Designing a nanobody against a Bacteroidota host attachment protein

The site on this host attachment protein from Bacteroidota posed a problem of mixed chemistry. A helical stretch set greasy side chains next to charged ones, and a short strand ran nearby. A binder had to cover the hydrophobic surface without burying polar groups that had no partner. Every structure described here, and every gain, loss or tie, was a computational estimate rather than a measurement.

The target sequence was: MSKCAGIWIETKNAMLITVEKDKPASVKTIESTIETRERIQGESKKFGRFGNQYLTFEKKRRNKREEQTTLFIKTIIQELDTFDKFVIFGPSKMKHKFEKEIFLIPNLVSKLEGIYNADRLTKNQKVAWVNDYFKTIA

The starting nanobody sequence was: QVQLQESGGGLVQAGGSLRLSCAASGNVSDFYGVGWYRQAPGKEREFVAGIHDDETTQADSVKGRFTISRDNAKNTVYLQMNSLKPEDTAVYYCAAFKSRQTFVYWGQGTQVTVSS

Predicted complex (target, then binder):
Amino acid sequence: MSKCAGIWIETKNAMLITVEKDKPASVKTIESTIETRERIQGESKKFGRFGNQYLTFEKKRRNKREEQTTLFIKTIIQELDTFDKFVIFGPSKMKHKFEKEIFLIPNLVSKLEGIYNADRLTKNQKVAWVNDYFKTIA
Amino acid sequence: QVQLQESGGGLVQAGGSLRLSCAASGNVSDFYGVGWYRQAPGKEREFVAGIHDDETTQADSVKGRFTISRDNAKNTVYLQMNSLKPEDTAVYYCAAFKSRQTFVYWGQGTQVTVSS
Repeated sequence: MSKCAGIWIETKNAMLITVEKDKPASVKTIESTIETRERIQGESKKFGRFGNQYLTFEKKRRNKREEQTTLFIKTIIQELDTFDKFVIFGPSKMKHKFEKEIFLIPNLVSKLEGIYNADRLTKNQKVAWVNDYFKTIA
Repeated sequence: QVQLQESGGGLVQAGGSLRLSCAASGNVSDFYGVGWYRQAPGKEREFVAGIHDDETTQADSVKGRFTISRDNAKNTVYLQMNSLKPEDTAVYYCAAFKSRQTFVYWGQGTQVTVSS
């Protein structure tokens, strides 16, 4: 039985929309722990205002955000093992980061149908988008 | 439509070198990523090395031995394989990600055989 997924991805969440023949689409929401705001710890005067300590905090904050982004995407990837095909859509540049992780996994590379920009869709519109997509290729 | 053609495979002694080429029929500047993958008999296809968004990545098993590069003027991506081992024996495939409405294109593969 062919089982397909549409993945709407934003910075902090994703919707996994499952489509199977003769079944209503199902929706699963996956939330992220990505921090978008963070206090600068140990803003110290040891190296002055632009010393190594401040640059270290900025680098540490960037590294943590990237790690959380990777974990978020890997959580979604764990859901993809059972699907025959999938498509990624949404407004965020997260789509590129998703593609980069898929790039390392040949089995999933073969299942990726495409990545599309889409914005300002309701839940029902996202479901319709996915249904229409797989109707035209199935 | 993009078509990919691998070349440069063959039979080589352990410790030898080969250079694989992946020629594209489309404009290489449109590719967001290009990767080399391999499949040994009875095994699943695995990632070898790639360029994605101008970053290079190699699998741990080939780090230090394989180098990927791109020549935009020739519309070609290369995989330089040095210090080849018998376990590198596989069919090598290239795949490309086009930047807009990403499509994955696969080549037909080229055989690499490393004898002991």

Residues are numbered sequentially along each chain, not by an antibody scheme, and every swap was in the binder. At the start, the binder's framework and CDR loops surrounded the target's Phe103, Leu104, Pro106 and Val109. CDR2 met the target's Lys100, and CDR3 reached its Ile115 and Tyr116. This design was the initial running best.

The first design combined V34I in CDR1 with Q101V in CDR3. Val34 had only grazed the target's Phe103, while Gln101 lay against its Tyr116. The pair ranked worse than the start. The model could not place the variant reliably, and neither swap could be blamed alone.

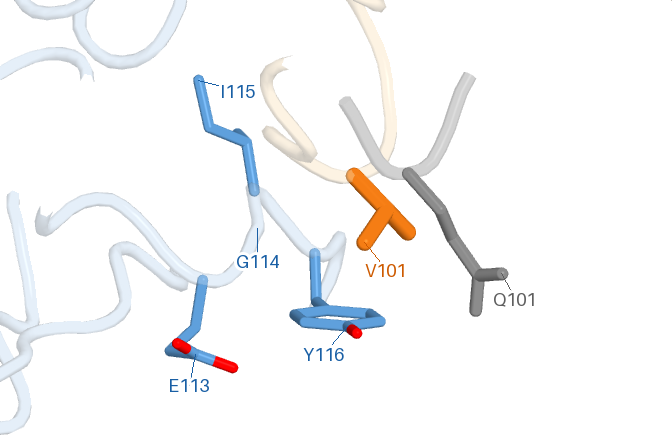
Q101V, overlaid on the earlier pose near the target's Ile115 and Tyr116, with the old side chain gray, the new one orange and target residues blue. Throughout, dashed lines are the polar contacts of just the one model drawn; the text counts only contacts that most of the models share.

H52N replaced a CDR2 histidine that rested on the target's Lys100 and Phe103. This design was less likely to bind, by the model. Its pose was uncertain, but the smaller asparagine probably covered those side chains less well than a flat ring did.

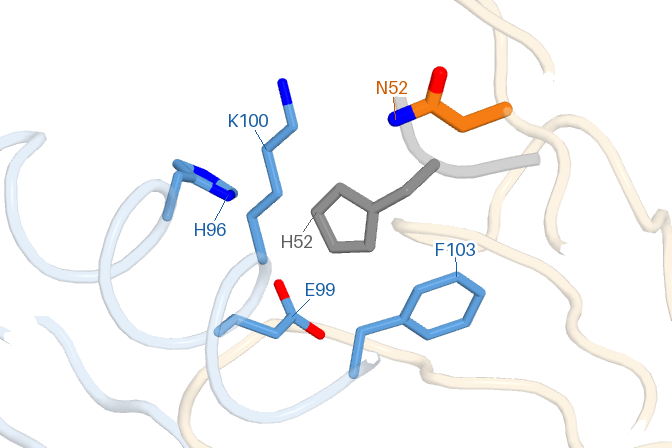
H52N, overlaid on the earlier pose beside the target's Lys100 and Phe103.

F97Y added a hydroxyl to the CDR3 ring that contacted the target's Glu99, Phe103 and Val109. It scored below the running best. No dependable pose emerged, though a polar group may have been costly in such greasy surroundings.

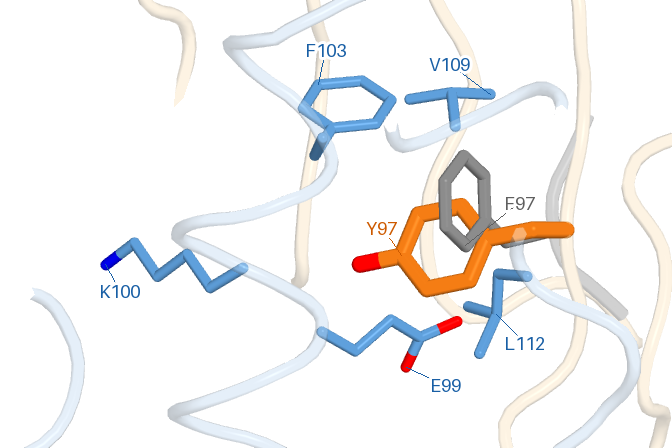
F97Y, overlaid on the earlier pose among the target's Glu99, Phe103 and Val109.

V34K put a lysine where the binder's valine had brushed the target's Phe103. The design ranked worse, with no settled pose. Position 34 usually points into a nanobody's core, so the charge may have disturbed the fold.

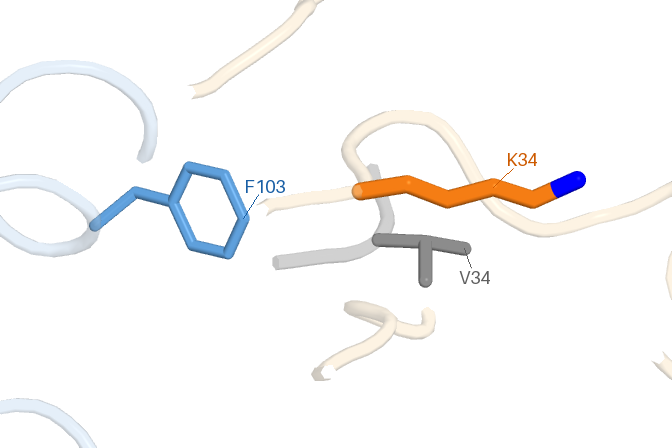
V34K, shown with the target's Phe103.

Y32E exchanged a CDR1 tyrosine lying on the target's Glu99 for an acid. It scored about level with the running best and was not kept. The glutamate touched and hydrogen-bonded to the target's His96, but also sat near the like charge of Glu99, so gain and penalty may have cancelled.

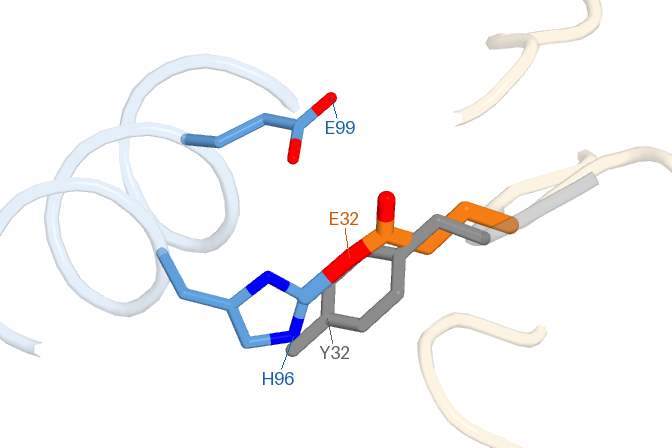
Y32E, with the target's His96 and Glu99.

Y32W came together with V104A, altering the binder's contacts with the target's Glu99 and Val109 respectively. By the model, this design was less likely to bind. Without a trustworthy pose, the effects of the larger ring and the shortened side chain could not be separated.

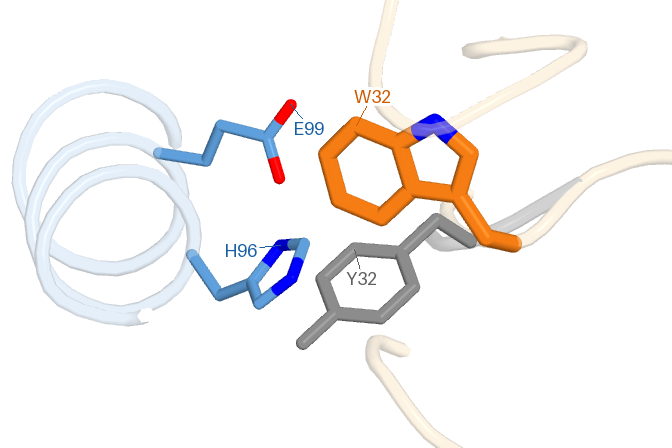
Y32W, near the target's His96 and Glu99.

T57L changed a CDR2 threonine that only skimmed the target's Leu104. It scored above the start and became the running best. Leu57 settled against the target's Phe103, and extra hydrophobic cover was the likely benefit. Elsewhere, the binder's His52 gained a hydrogen bond to the target's Glu99, while its Phe97 lost touch with that residue.

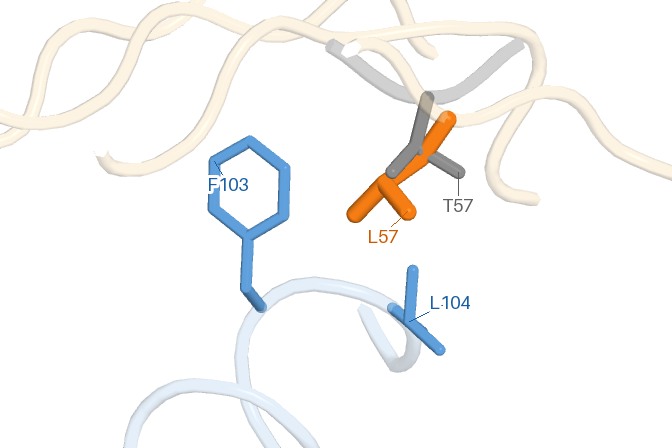
T57L, beside the target's Phe103 and Leu104.

With Leu57 carried forward, the next design paired E55I with F97R. Glu55 had formed a salt bridge with the target's Lys100, and Phe97 had leaned on its Phe103 and Val109. The result ranked far worse and could not be positioned with confidence. Removing a charge pair and putting a charge into a hydrophobic patch were both plausible causes.

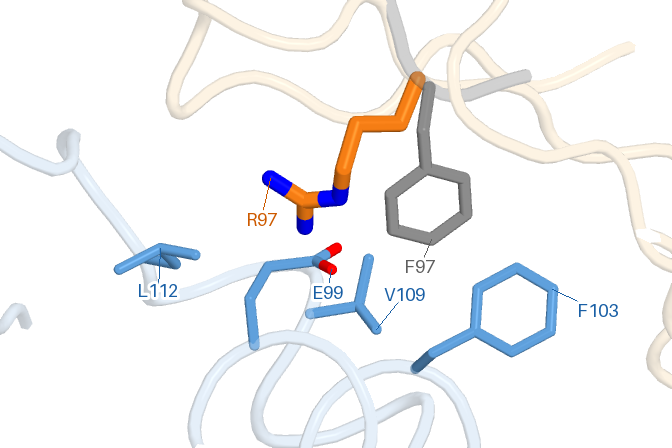
F97R, overlaid on the earlier pose near the target's Phe103 and Val109.

G35L and V104I each added bulk, the first where glycine scarcely met the target's Phe103, the second where valine sat on its Val109. Together they scored far below the running best. The pose was unresolved, and crowding at either position was a possible reason.

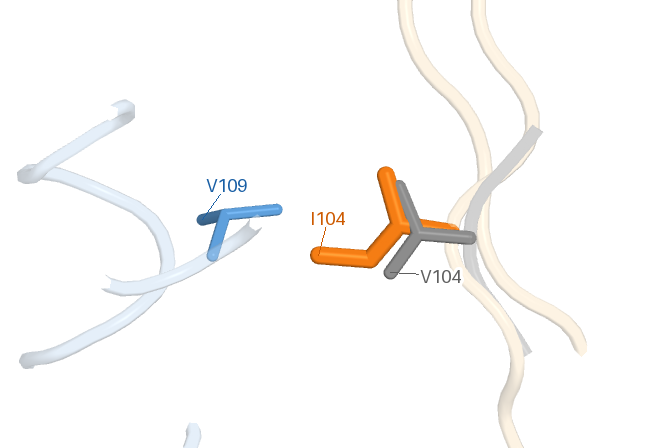
V104I, overlaid on the earlier pose next to the target's Val109.

H52Y was combined with F103G. His52 had hydrogen-bonded to the target's Glu99 and covered its Lys100 and Phe103, whereas the binder's own Phe103, in CDR3, had no lasting target contact. This design ranked far better, and both swaps entered the running best.

Tyr52 kept the histidine's contacts, lay against the target's Glu99 and added a hydrogen bond to the backbone of its His96. Gly103 made only glancing contact, but the binder's Arg100 now rested on the target's Ile115, and its Gln101 hydrogen-bonded to that residue's backbone. Tyrosine's reach may have suited the helix, and glycine may have freed CDR3 to approach the strand. Neither swap was tested alone, so the credit stayed with the pair.

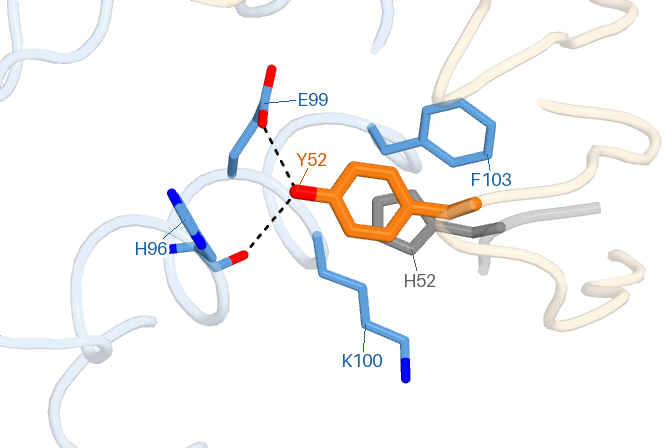
H52Y, with the target's His96, Glu99, Lys100 and Phe103.

L57I rebranched the leucine that by now touched the target's Lys100 and Phe103. The design was about as likely to bind, by the model, and leucine stayed. Isoleucine held on to Phe103 and traded Lys100 for Leu104, suggesting that hydrophobic bulk mattered more here than exact shape.

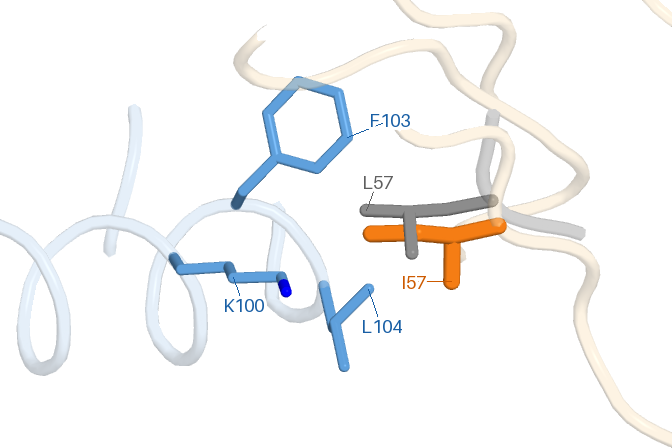
L57I, with the target's Lys100, Phe103 and Leu104.

Y32P and T102S came next. Tyr32 now both touched and hydrogen-bonded to the target's Glu99, while Thr102 just reached its Glu113. The design scored far below the running best. Proline hardly met Glu99, serine made no stable contact, and the binder's Gln101 lost its bond to the target's Ile115 backbone. These losses apparently outweighed new contacts from the binder's Leu57 and Phe97.

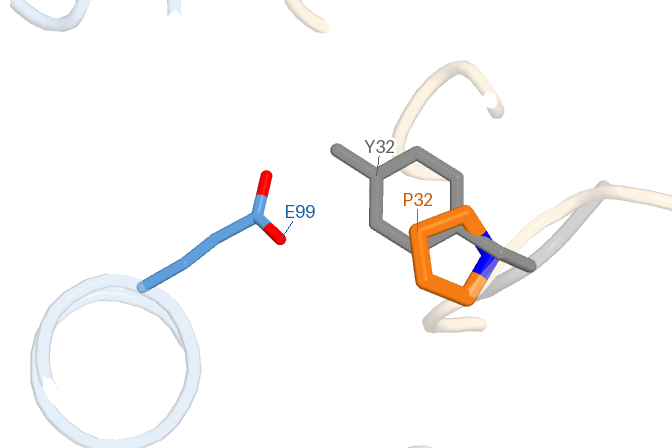
Y32P, beside the target's Glu99.

Y52R with Q101S replaced the tyrosine spanning the target's His96, Glu99, Lys100 and Phe103, and the glutamine engaging its Ile115 and Tyr116. The combination was far less likely to bind, by the model. No reliable pose was found, perhaps because the helix and strand anchors were altered at once.

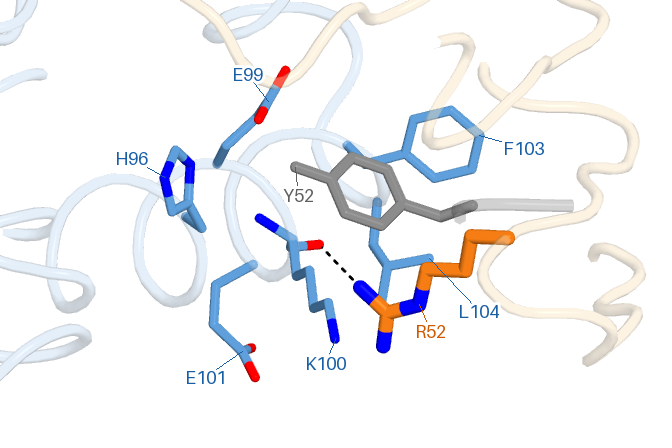
Y52R, with the target's His96, Glu99, Lys100 and Phe103.

I51P was paired with F97T. Ile51 lay at the fringe of the target's Phe103, while Phe97 pressed on that ring and on Val109. This design ranked far worse. Pro51 remained marginal, Thr97 held no consistent contact, and the binder's Leu57 came off the target's Phe103. Uncovering that ring was a likely cost, although proline may also have distorted CDR2.

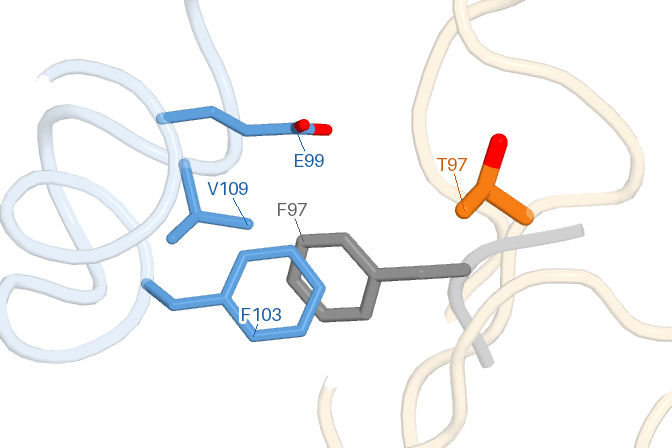
F97T, with the target's Glu99, Phe103 and Val109.

G33N and Y52T changed a glycine that grazed the target's Phe103 and the tyrosine bonded to its His96 and Glu99. The pair scored far below the running best. Asn33 bonded to Glu99 and met Phe103, but Thr52 hardly reached the target. The binder's Leu57 also left the target's Lys100, and its Arg100 lost a contact with His96 and a salt bridge with Glu99. The new contacts seemingly could not replace this network.

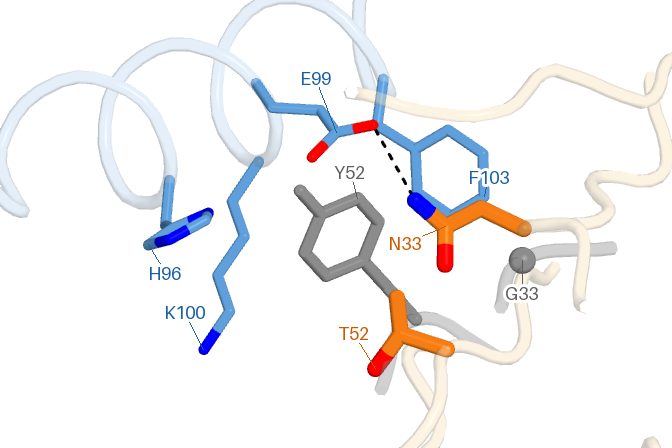
Y52T and G33N, with the target's His96, Glu99, Lys100 and Phe103.

T102P altered the CDR3 threonine that lightly touched the target's Glu113. The model judged it far less likely to bind. Proline gained contact with the target's Tyr116, but the binder's Arg100 lost its hold on the target's His96 and Glu99 and its backbone hydrogen bond with Ile115. The rigid ring probably reshaped the loop, at its neighbor's expense.

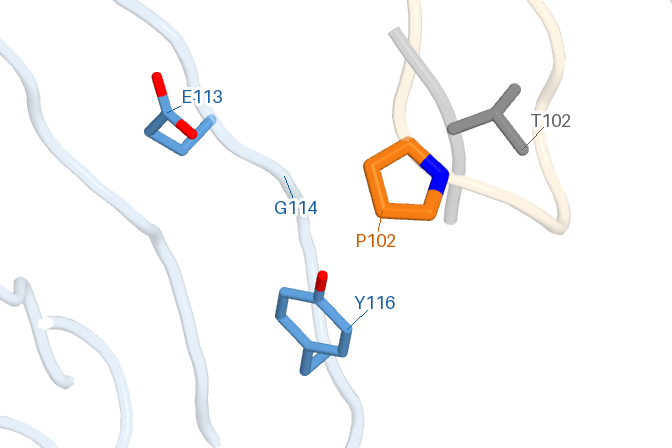
T102P, with the old binder overlaid on the new pose near the target's Glu113 and Tyr116.

Y52R was then combined with G103T, replacing the tyrosine on the target's helix and the glycine that skirted its Leu112 and Glu113. The design ranked far worse, and its placement was uncertain. Arginine may have been repelled by the target's Lys100, or threonine may have stiffened CDR3, but neither effect was isolated.

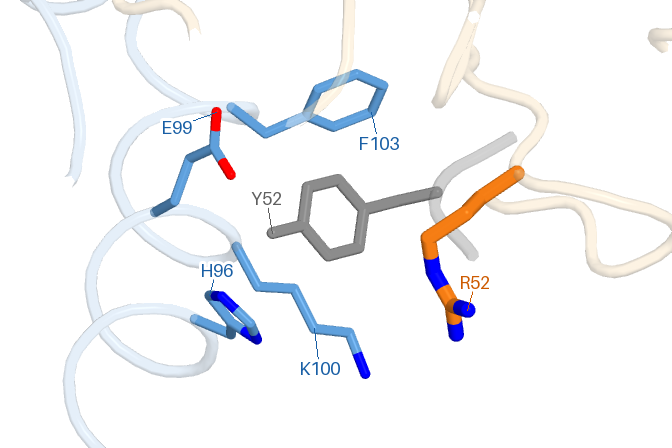
Y52R, overlaid on the earlier pose by the target's Glu99, Lys100 and Phe103.

The overall best carried T57L, H52Y and F103G. It ranked far better than the start, with a confidently predicted interface.

Its sequence was: QVQLQESGGGLVQAGGSLRLSCAASGNVSDFYGVGWYRQAPGKEREFVAGIYDDETLQADSVKGRFTISRDNAKNTVYLQMNSLKPEDTAVYYCAAFKSRQTGVYWGQGTQVTVSS

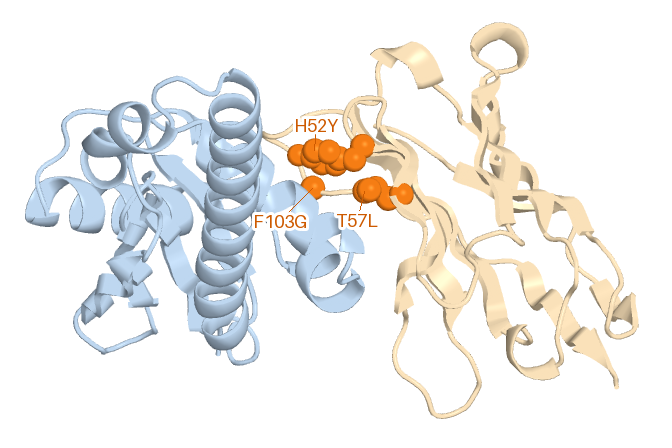
The final complex, with the target pale blue, the binder pale orange and the side chains that differ from the start as orange spheres.

For this target, the predictions favored a hydrophobic center with polar partners around it. The binder's Phe47, Tyr52, Phe97 and a leucine or isoleucine at 57 enclosed the target's Phe103, while its Tyr37, Arg45, Val104 and Trp106 covered Pro106 and Val109. The target's Glu99 was paired with the binder's Tyr32, Tyr52 and Arg100, and its Lys100 with Glu55, though position 32 also tolerated glutamate. In CDR3, the favored arrangement had glycine at 103, with Arg100 and Gln101 bonded to the target's Ile115 backbone.

The predictions disfavored asparagine at binder position 52, a hydroxyl on the ring at 97, lysine at 34 and proline at 102. Other replacements of the rings at 52 and 97, and added bulk at 35 and 104, also fared poorly, but only in paired swaps, so those warnings were less certain.